# Fitting a minibinder to a streptococcal cyclophilin-like domain

A tyrosine on a strand of the target lies where a loop and two helices of the binder come together. The target is a cyclophilin-like domain-containing protein from Streptococcus constellatus, and its partner is a 75-residue minibinder.

Target sequence: MQLTINGQIITVDWADNPTVTALYNQVKNQPIEIKVRDYASMEKVGKLPETLPSSNEQISTDAGDITLYNGRDLAFYYNPNNYSLTPIGKIQGMSKDEIRRLLTSQKEMTVRFSSTD

Starting binder: GEDYEDYELTEEEKREVYPIIDKSIREHGGMTAEKEAEVKEVLRRFGYPEEELADYAKFAAQQVYWRYLAEKAAQ

The predicted pose of the binder on its target:
């Protein structure tokens, strides 16, 4: 499964849980493209087209964490939080400062999940 | 939510909601699912629509958590 943010390919260490499996199965059938916007100066957030099952954990987030809230609110963190959330993945190959610069570079960004076949 | 500033609570609402969140942070390190449910119940009683409860609760929790982090960093 591949992630792009504004067309930039993002390397992700995907979480191992039923939620990520369900996301992968949806993406295999049809790519997912959503708009994400800043929420509370901590994350870019947008809604998935369909609700996924939750696999909630109490997690401490920071720049690079990708989470799902309430089965539908997909979040890309760039600042710390601590909340009951479903882990989706963690961005790899970028420093925290690089992730913050990317995720705060525009008010609205396009994220796209696609199959790698 | 469309605009995260739209989820700001009134001072009256904060007086009831923020202590629940603060207790969650002090006891568990962050907003737990149990404490989130308590906050949502308070917001429901204030008349917020069911479909907005999560957005208001999450926004309030993030505001209290960032205040906690700022206070901790100043020590």
């Amino acid at each position: 499964m591949q992630l792009t943010i504004n067309g930039q390919i993002i390397t992700v260490d995907w979480a191992d849980n039923p939620t990520v499996t369900a996301l992968y199965n949806q993406v295999k059938n049809q790519p997912i493209e959503i708009k994400v916007r800043d929420y509370a100066s901590m994350e870019k957030v947008g809604k998935l087209p369909e609700t996924l099952p939750s696999s909630n954990e109490q997690i401490s987030t920071d720049a690079g964490d990708i989470t799902l809230y309430n089965g539908r609110d997909l979040a890309f963190y760039y600042n710390p939080n601590n909340y009951s959330l479903t882990p989706i993945g963690k961005i790899q190959g970028m420093s925290k400062d690089e992730i913050r610069r990317l995720l705060t570079s525009q008010k609205e960004m396009t994220v796209r999940f696609s199959s790698t076949d | 939510g469309e605009d995260y500033e739209d989820y700001e609570l009134t001072e009256e609402e904060k007086r009831e909601v923020y202590p629940i969140i603060d207790k969650s942070i002090r006891e568990h390190g962050g907003m737990t699912a149990e404490k989130e449910a308590e906050v949502k119940e308070v917001l429901r009683r204030f008349g917020y629509p069911e479909e907005e409860l999560a957005d208001y609760a999450k926004f309030a929790a993030q505001q209290v958590y960032w205040r906690y982090l700022a206070e901790k960093a100043a020590q």

That tyrosine is the target's Tyr83, and the site also includes Tyr39, Tyr69 and a loop around Pro80. All structures here are predicted, and each outcome comes from comparing modelled interfaces, with nothing measured. Every variant is judged against its parent, the best design so far.

## The edges of the site and its tyrosines

What happens with Y65L, in the binder's helix 3? The variant matches the parent in silico. Tyr65 lies against the target's Pro80, Asn81 and Asn82, whereas leucine reaches only Asn81, and the hydrogen bond from the binder's Gly29 backbone to Asn82 disappears. The ring's broader coverage seems dispensable, but with no gain, the parent stays.

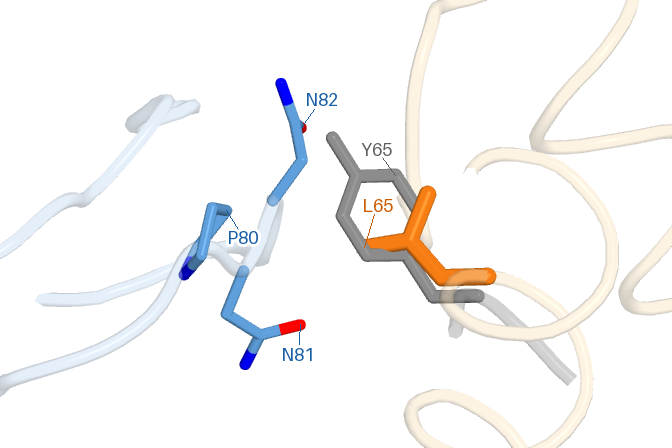
Y65L beside the target's Pro80, Asn81 and Asn82, with the old side chain gray, the new one orange and target residues blue. These views use one predicted model apiece and draw its polar contacts as dashes; the description keeps to bonds found in a majority of the models.

How does A54M fare, earlier in that helix? It comes out level with the parent. Methionine rests on the target's Tyr69, as alanine does. Elsewhere, the binder's Lys40 gains a hydrogen bond to Tyr69 and its Trp66 meets Ser41, while its Gln62 lets go of Tyr39 and Glu43. These shifts may cancel out.

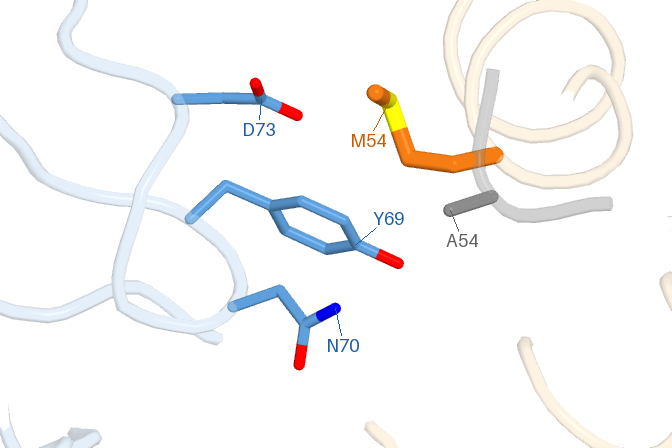
A54M with the target's Tyr69, Asn70 and Asp73.

What does Y4F do in the binder's opening loop? Performance is essentially unchanged. Tyr4 touches the target's Asp38, Tyr39 and Ala40, and phenylalanine touches Tyr39 and Val45. The hydroxyl appears to be optional.

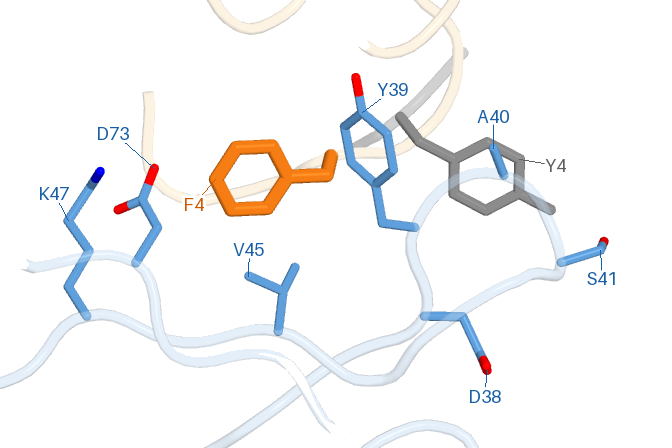
Y4F among the target's Asp38, Tyr39, Ala40 and Val45.

And E36P, in helix 2? This variant underperforms the parent in silico. Glu36 packs against the target's Tyr69 and Tyr83 and hydrogen-bonds to both, while proline keeps only the packing on Tyr83. The binder's Met31 also loses its backbone bonds to Gln58, Asn82 and Ser84, although the backbone of its His28 picks up Gln58. Proline has no carboxylate for the tyrosine hydroxyls and can distort a helix, and either could explain the decline.

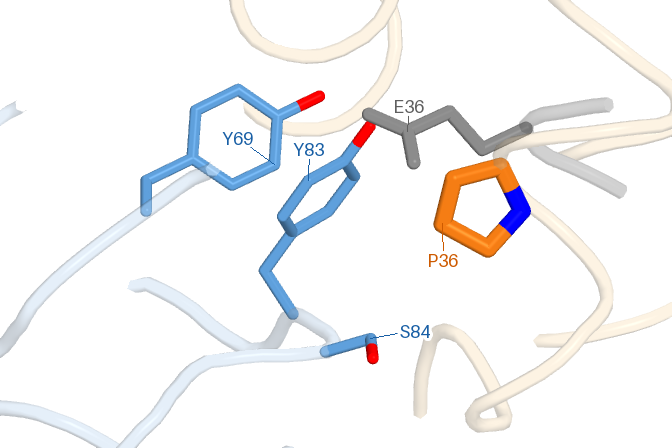
E36P beside the target's Tyr69, Tyr83 and Ser84.

## The Pro80 loop and the binder's N-terminus

Where does Y65F leave the design? It stays on a par with the parent. Phenylalanine covers the target's Pro80, Asn81 and Asn82 just as tyrosine does. Taken with the leucine result, this suggests that several hydrophobic side chains can serve here.

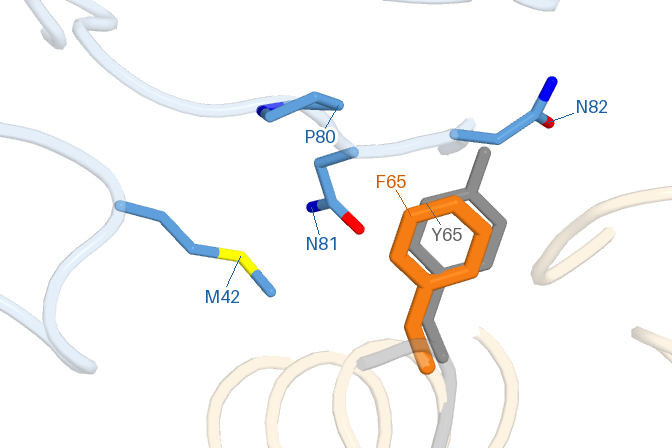
Y65F with the target's Met42, Pro80, Asn81 and Asn82.

What about E2D, near the start of the binder? It makes no appreciable difference. Neither acid holds a lasting contact with the target, so shortening the side chain has little to disturb.

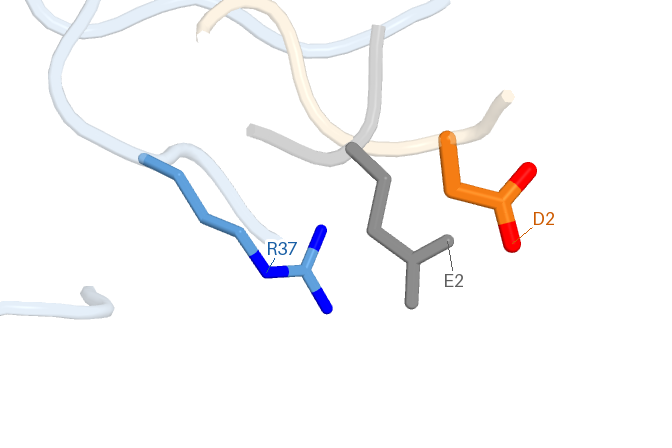
E2D near the target's Arg37.

What follows from W66H, in helix 3? The variant holds even with the parent. Trp66 sits against the target's Met42 and Asn79 and hydrogen-bonds to the Pro80 backbone. Histidine retains only Met42, so the larger ring's other contacts do not look essential in this parent.

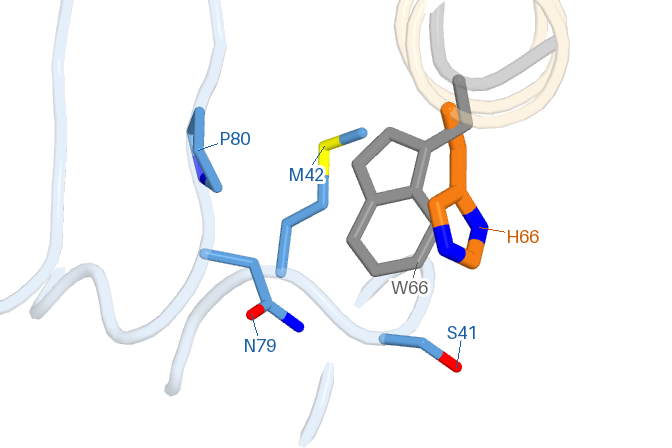
W66H with the target's Ser41, Met42, Asn79 and Pro80.

## The helices facing Tyr39, Met42 and Tyr69

What is the effect of D55L, also in helix 3? It outperforms the parent in silico and is carried forward. Both residues hydrogen-bond through their backbone to the target's Tyr39, but Asp55 also places a negative charge close to the target's Asp73. Leucine is neutral, so relief of that repulsion is the likely benefit.

The binder's Lys40 also gains a bond to Tyr69, and its Gln62 loses Tyr39 and Glu43. Those same shifts accompany A54M without any gain, which points further toward the charge.

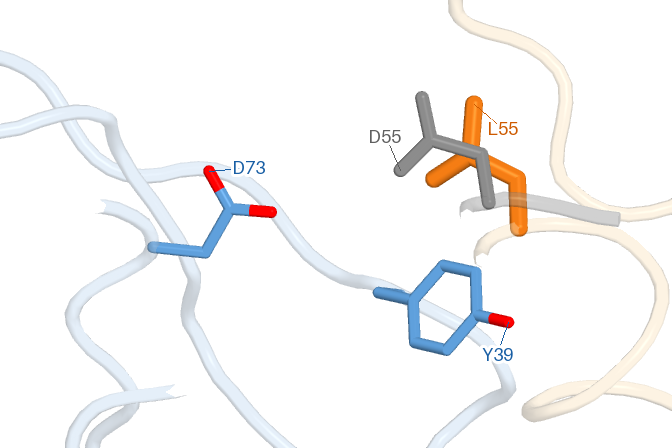
D55L beside the target's Tyr39 and Asp73.

How does W66R compare with this new parent? The two perform about equally. Tryptophan's contacts with the target's Asn79 and Pro80 give way to arginine packing on Met42 and bonding to the Ala40 backbone. Other bonds are traded too: the binder's Gln62 regains Glu43, for instance, while its Met31 loses Ser84. A long polar side chain can apparently find other partners here.

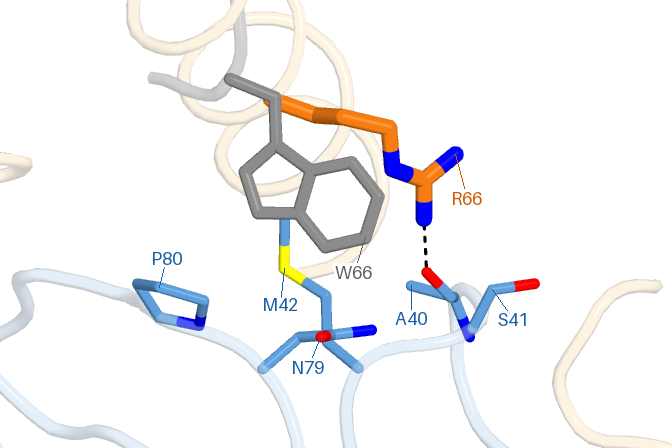
W66R with the target's Ala40, Met42, Asn79 and Pro80.

What becomes of the design with E36Y? It underperforms the parent by a wide margin in silico. Glutamate's bonds to the target's Tyr69 and Tyr83 have no identifiable replacement, because the variant cannot be placed reliably on the target. A bulky, neutral ring probably fits poorly where a carboxylate meets both hydroxyls.

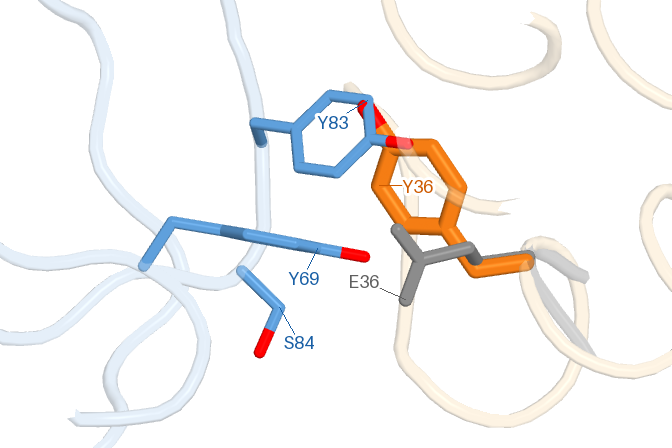
E36Y laid onto the parent's pose, with the target's Tyr69, Tyr83 and Ser84.

Back in the opening loop, what does E2Y bring? The result is close to a tie. Glu2 only grazes the target's Arg37, whereas tyrosine lies against Val45 and Lys47 and hydrogen-bonds to Lys47 and Asp73. Extra contacts need not improve a design, perhaps because pinning down a flexible end has its own cost.

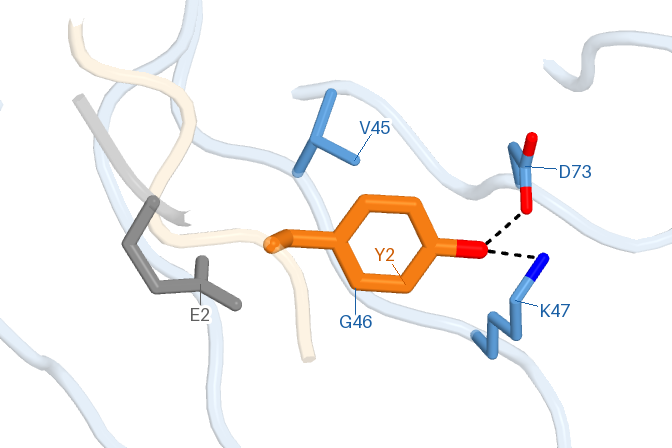
E2Y with the old binder laid onto the new pose, beside the target's Val45, Lys47 and Asp73.

What comes of F59Y, in helix 3? The variant outperforms the parent in silico and takes its place. Both residues pack on the target's Ala40 and bond to Tyr39 through their backbone. The added hydroxyl has no evident partner, so the contacts leave this gain unexplained.

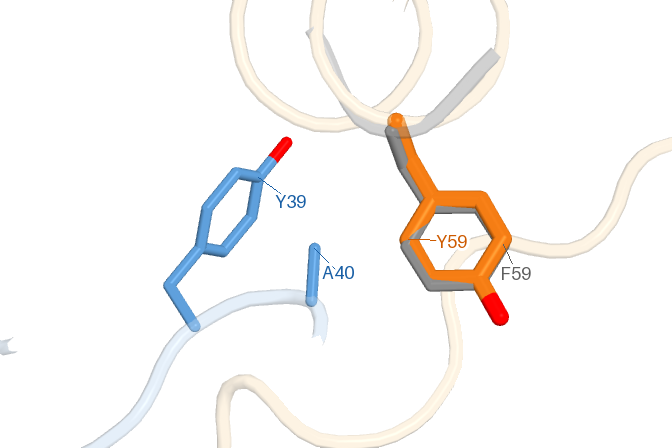
F59Y beside the target's Tyr39 and Ala40.

How does the design respond to W66L? In silico, it heavily underperforms the parent. Trp66 here spans the target's Ser41, Met42 and Asn79 and bonds to the Pro80 backbone, while leucine keeps only Met42. New packing of the binder's Leu55 on Tyr39 and its Gln62 on Asn81 does not compensate.

Histidine also keeps only Met42 yet is tolerated, so lost contacts cannot be the whole explanation. The position may prefer the flat, nitrogen-bearing groups that tryptophan, histidine and arginine share, although these variants come from different parents.

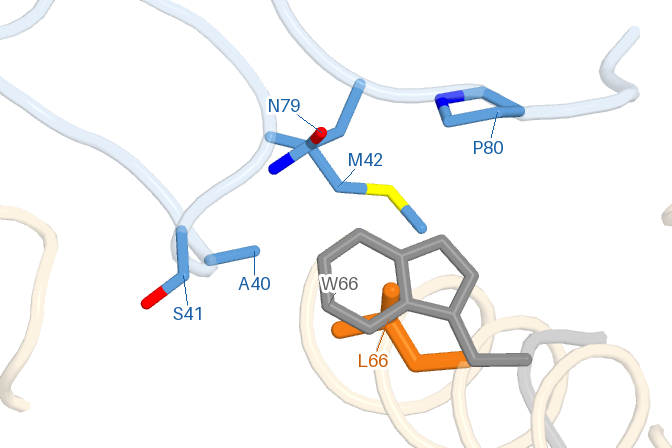
W66L with the target's Ser41, Met42, Asn79 and Pro80.

## The binder's loops and helix 2

What does M31Q do, in the loop before helix 2? It outperforms the parent in silico, and the mutation is kept. Like methionine, glutamine packs on the target's Tyr83 and makes backbone bonds to Gln58 and Asn82. The bond to Ser84 is lost, and the binder's Tyr4 gains contact with Val45. An amide may suit these polar surroundings better, but the contacts offer no clear cause.

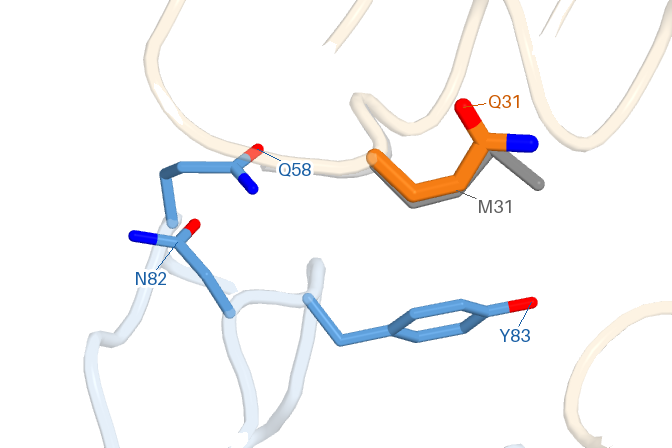
M31Q with the target's Gln58, Asn82 and Tyr83.

And E2Q? It performs much like the parent. Neither glutamate nor glutamine settles on the target, and the binder's Tyr4 slips off Val45. Charge at position 2 seems to matter little.

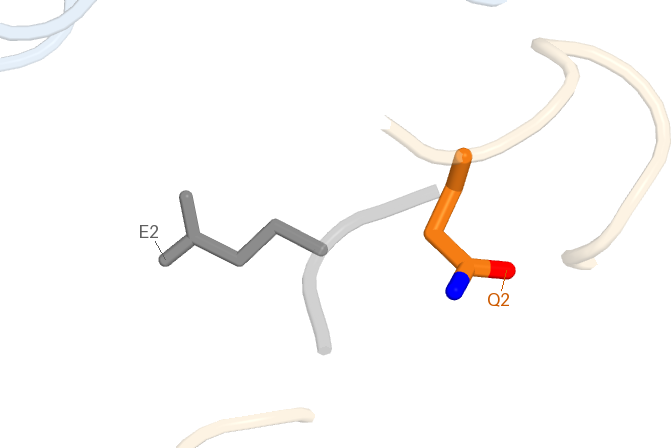
E2Q with the old binder laid onto the new pose and no target residue close enough to draw.

What happens with E36R? The variant severely underperforms the parent in silico. Glu36 bridges the target's Tyr69 and Tyr83, but with arginine no dependable complex is predicted. Arginine is longer, positive and unable to accept hydrogen bonds through its side chain. Together with proline and tyrosine, it suggests that both the carboxylate and its fit matter.

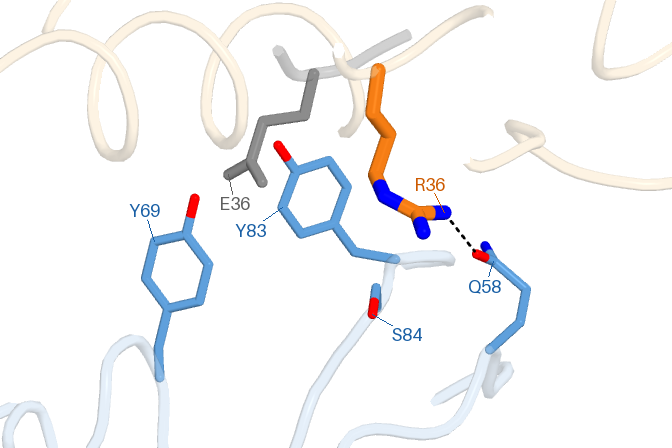
E36R with the target's Gln58, Tyr69, Tyr83 and Ser84.

## The whole interface

The best design carries M31Q/D55L/F59Y. It far outperforms the starting binder in silico, and its interface is predicted with confidence.

Final binder: GEDYEDYELTEEEKREVYPIIDKSIREHGGQTAEKEAEVKEVLRRFGYPEEELALYAKYAAQQVYWRYLAEKAAQ

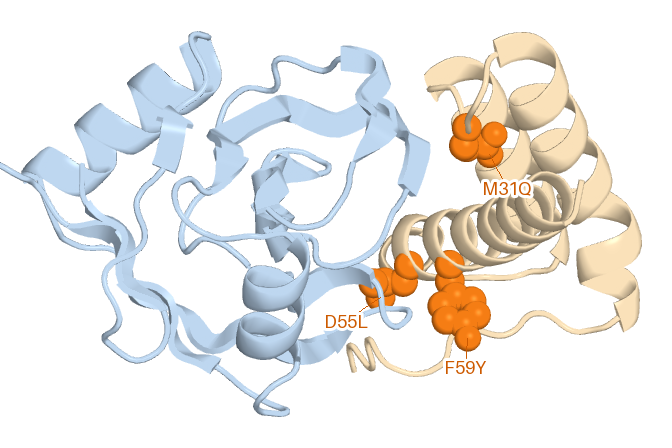
The final complex, with the target pale blue, the binder pale orange and the side chains that differ from the start as orange spheres.

What does this target want from a binder? Above all, the predictions favor glutamate at binder position 36, bonded to the target's Tyr69 and Tyr83. They also favor neutral leucine at 55 near the target's Asp73, tyrosine at 59 over Ala40, and glutamine at 31 against Tyr83. Tryptophan suits position 66 beside Met42 and Pro80, with histidine and arginine tolerated in earlier parents.

The binder's Lys58 forms a salt bridge with the target's Glu43, and its Gln62 packs on Ala40 and Met42, though neither is tested by mutation. Binder positions 4, 54 and 65 accept the hydrophobic alternatives tried, and position 2 is permissive. The predictions argue against an acid at 55, leucine at 66, and proline, tyrosine or arginine at 36.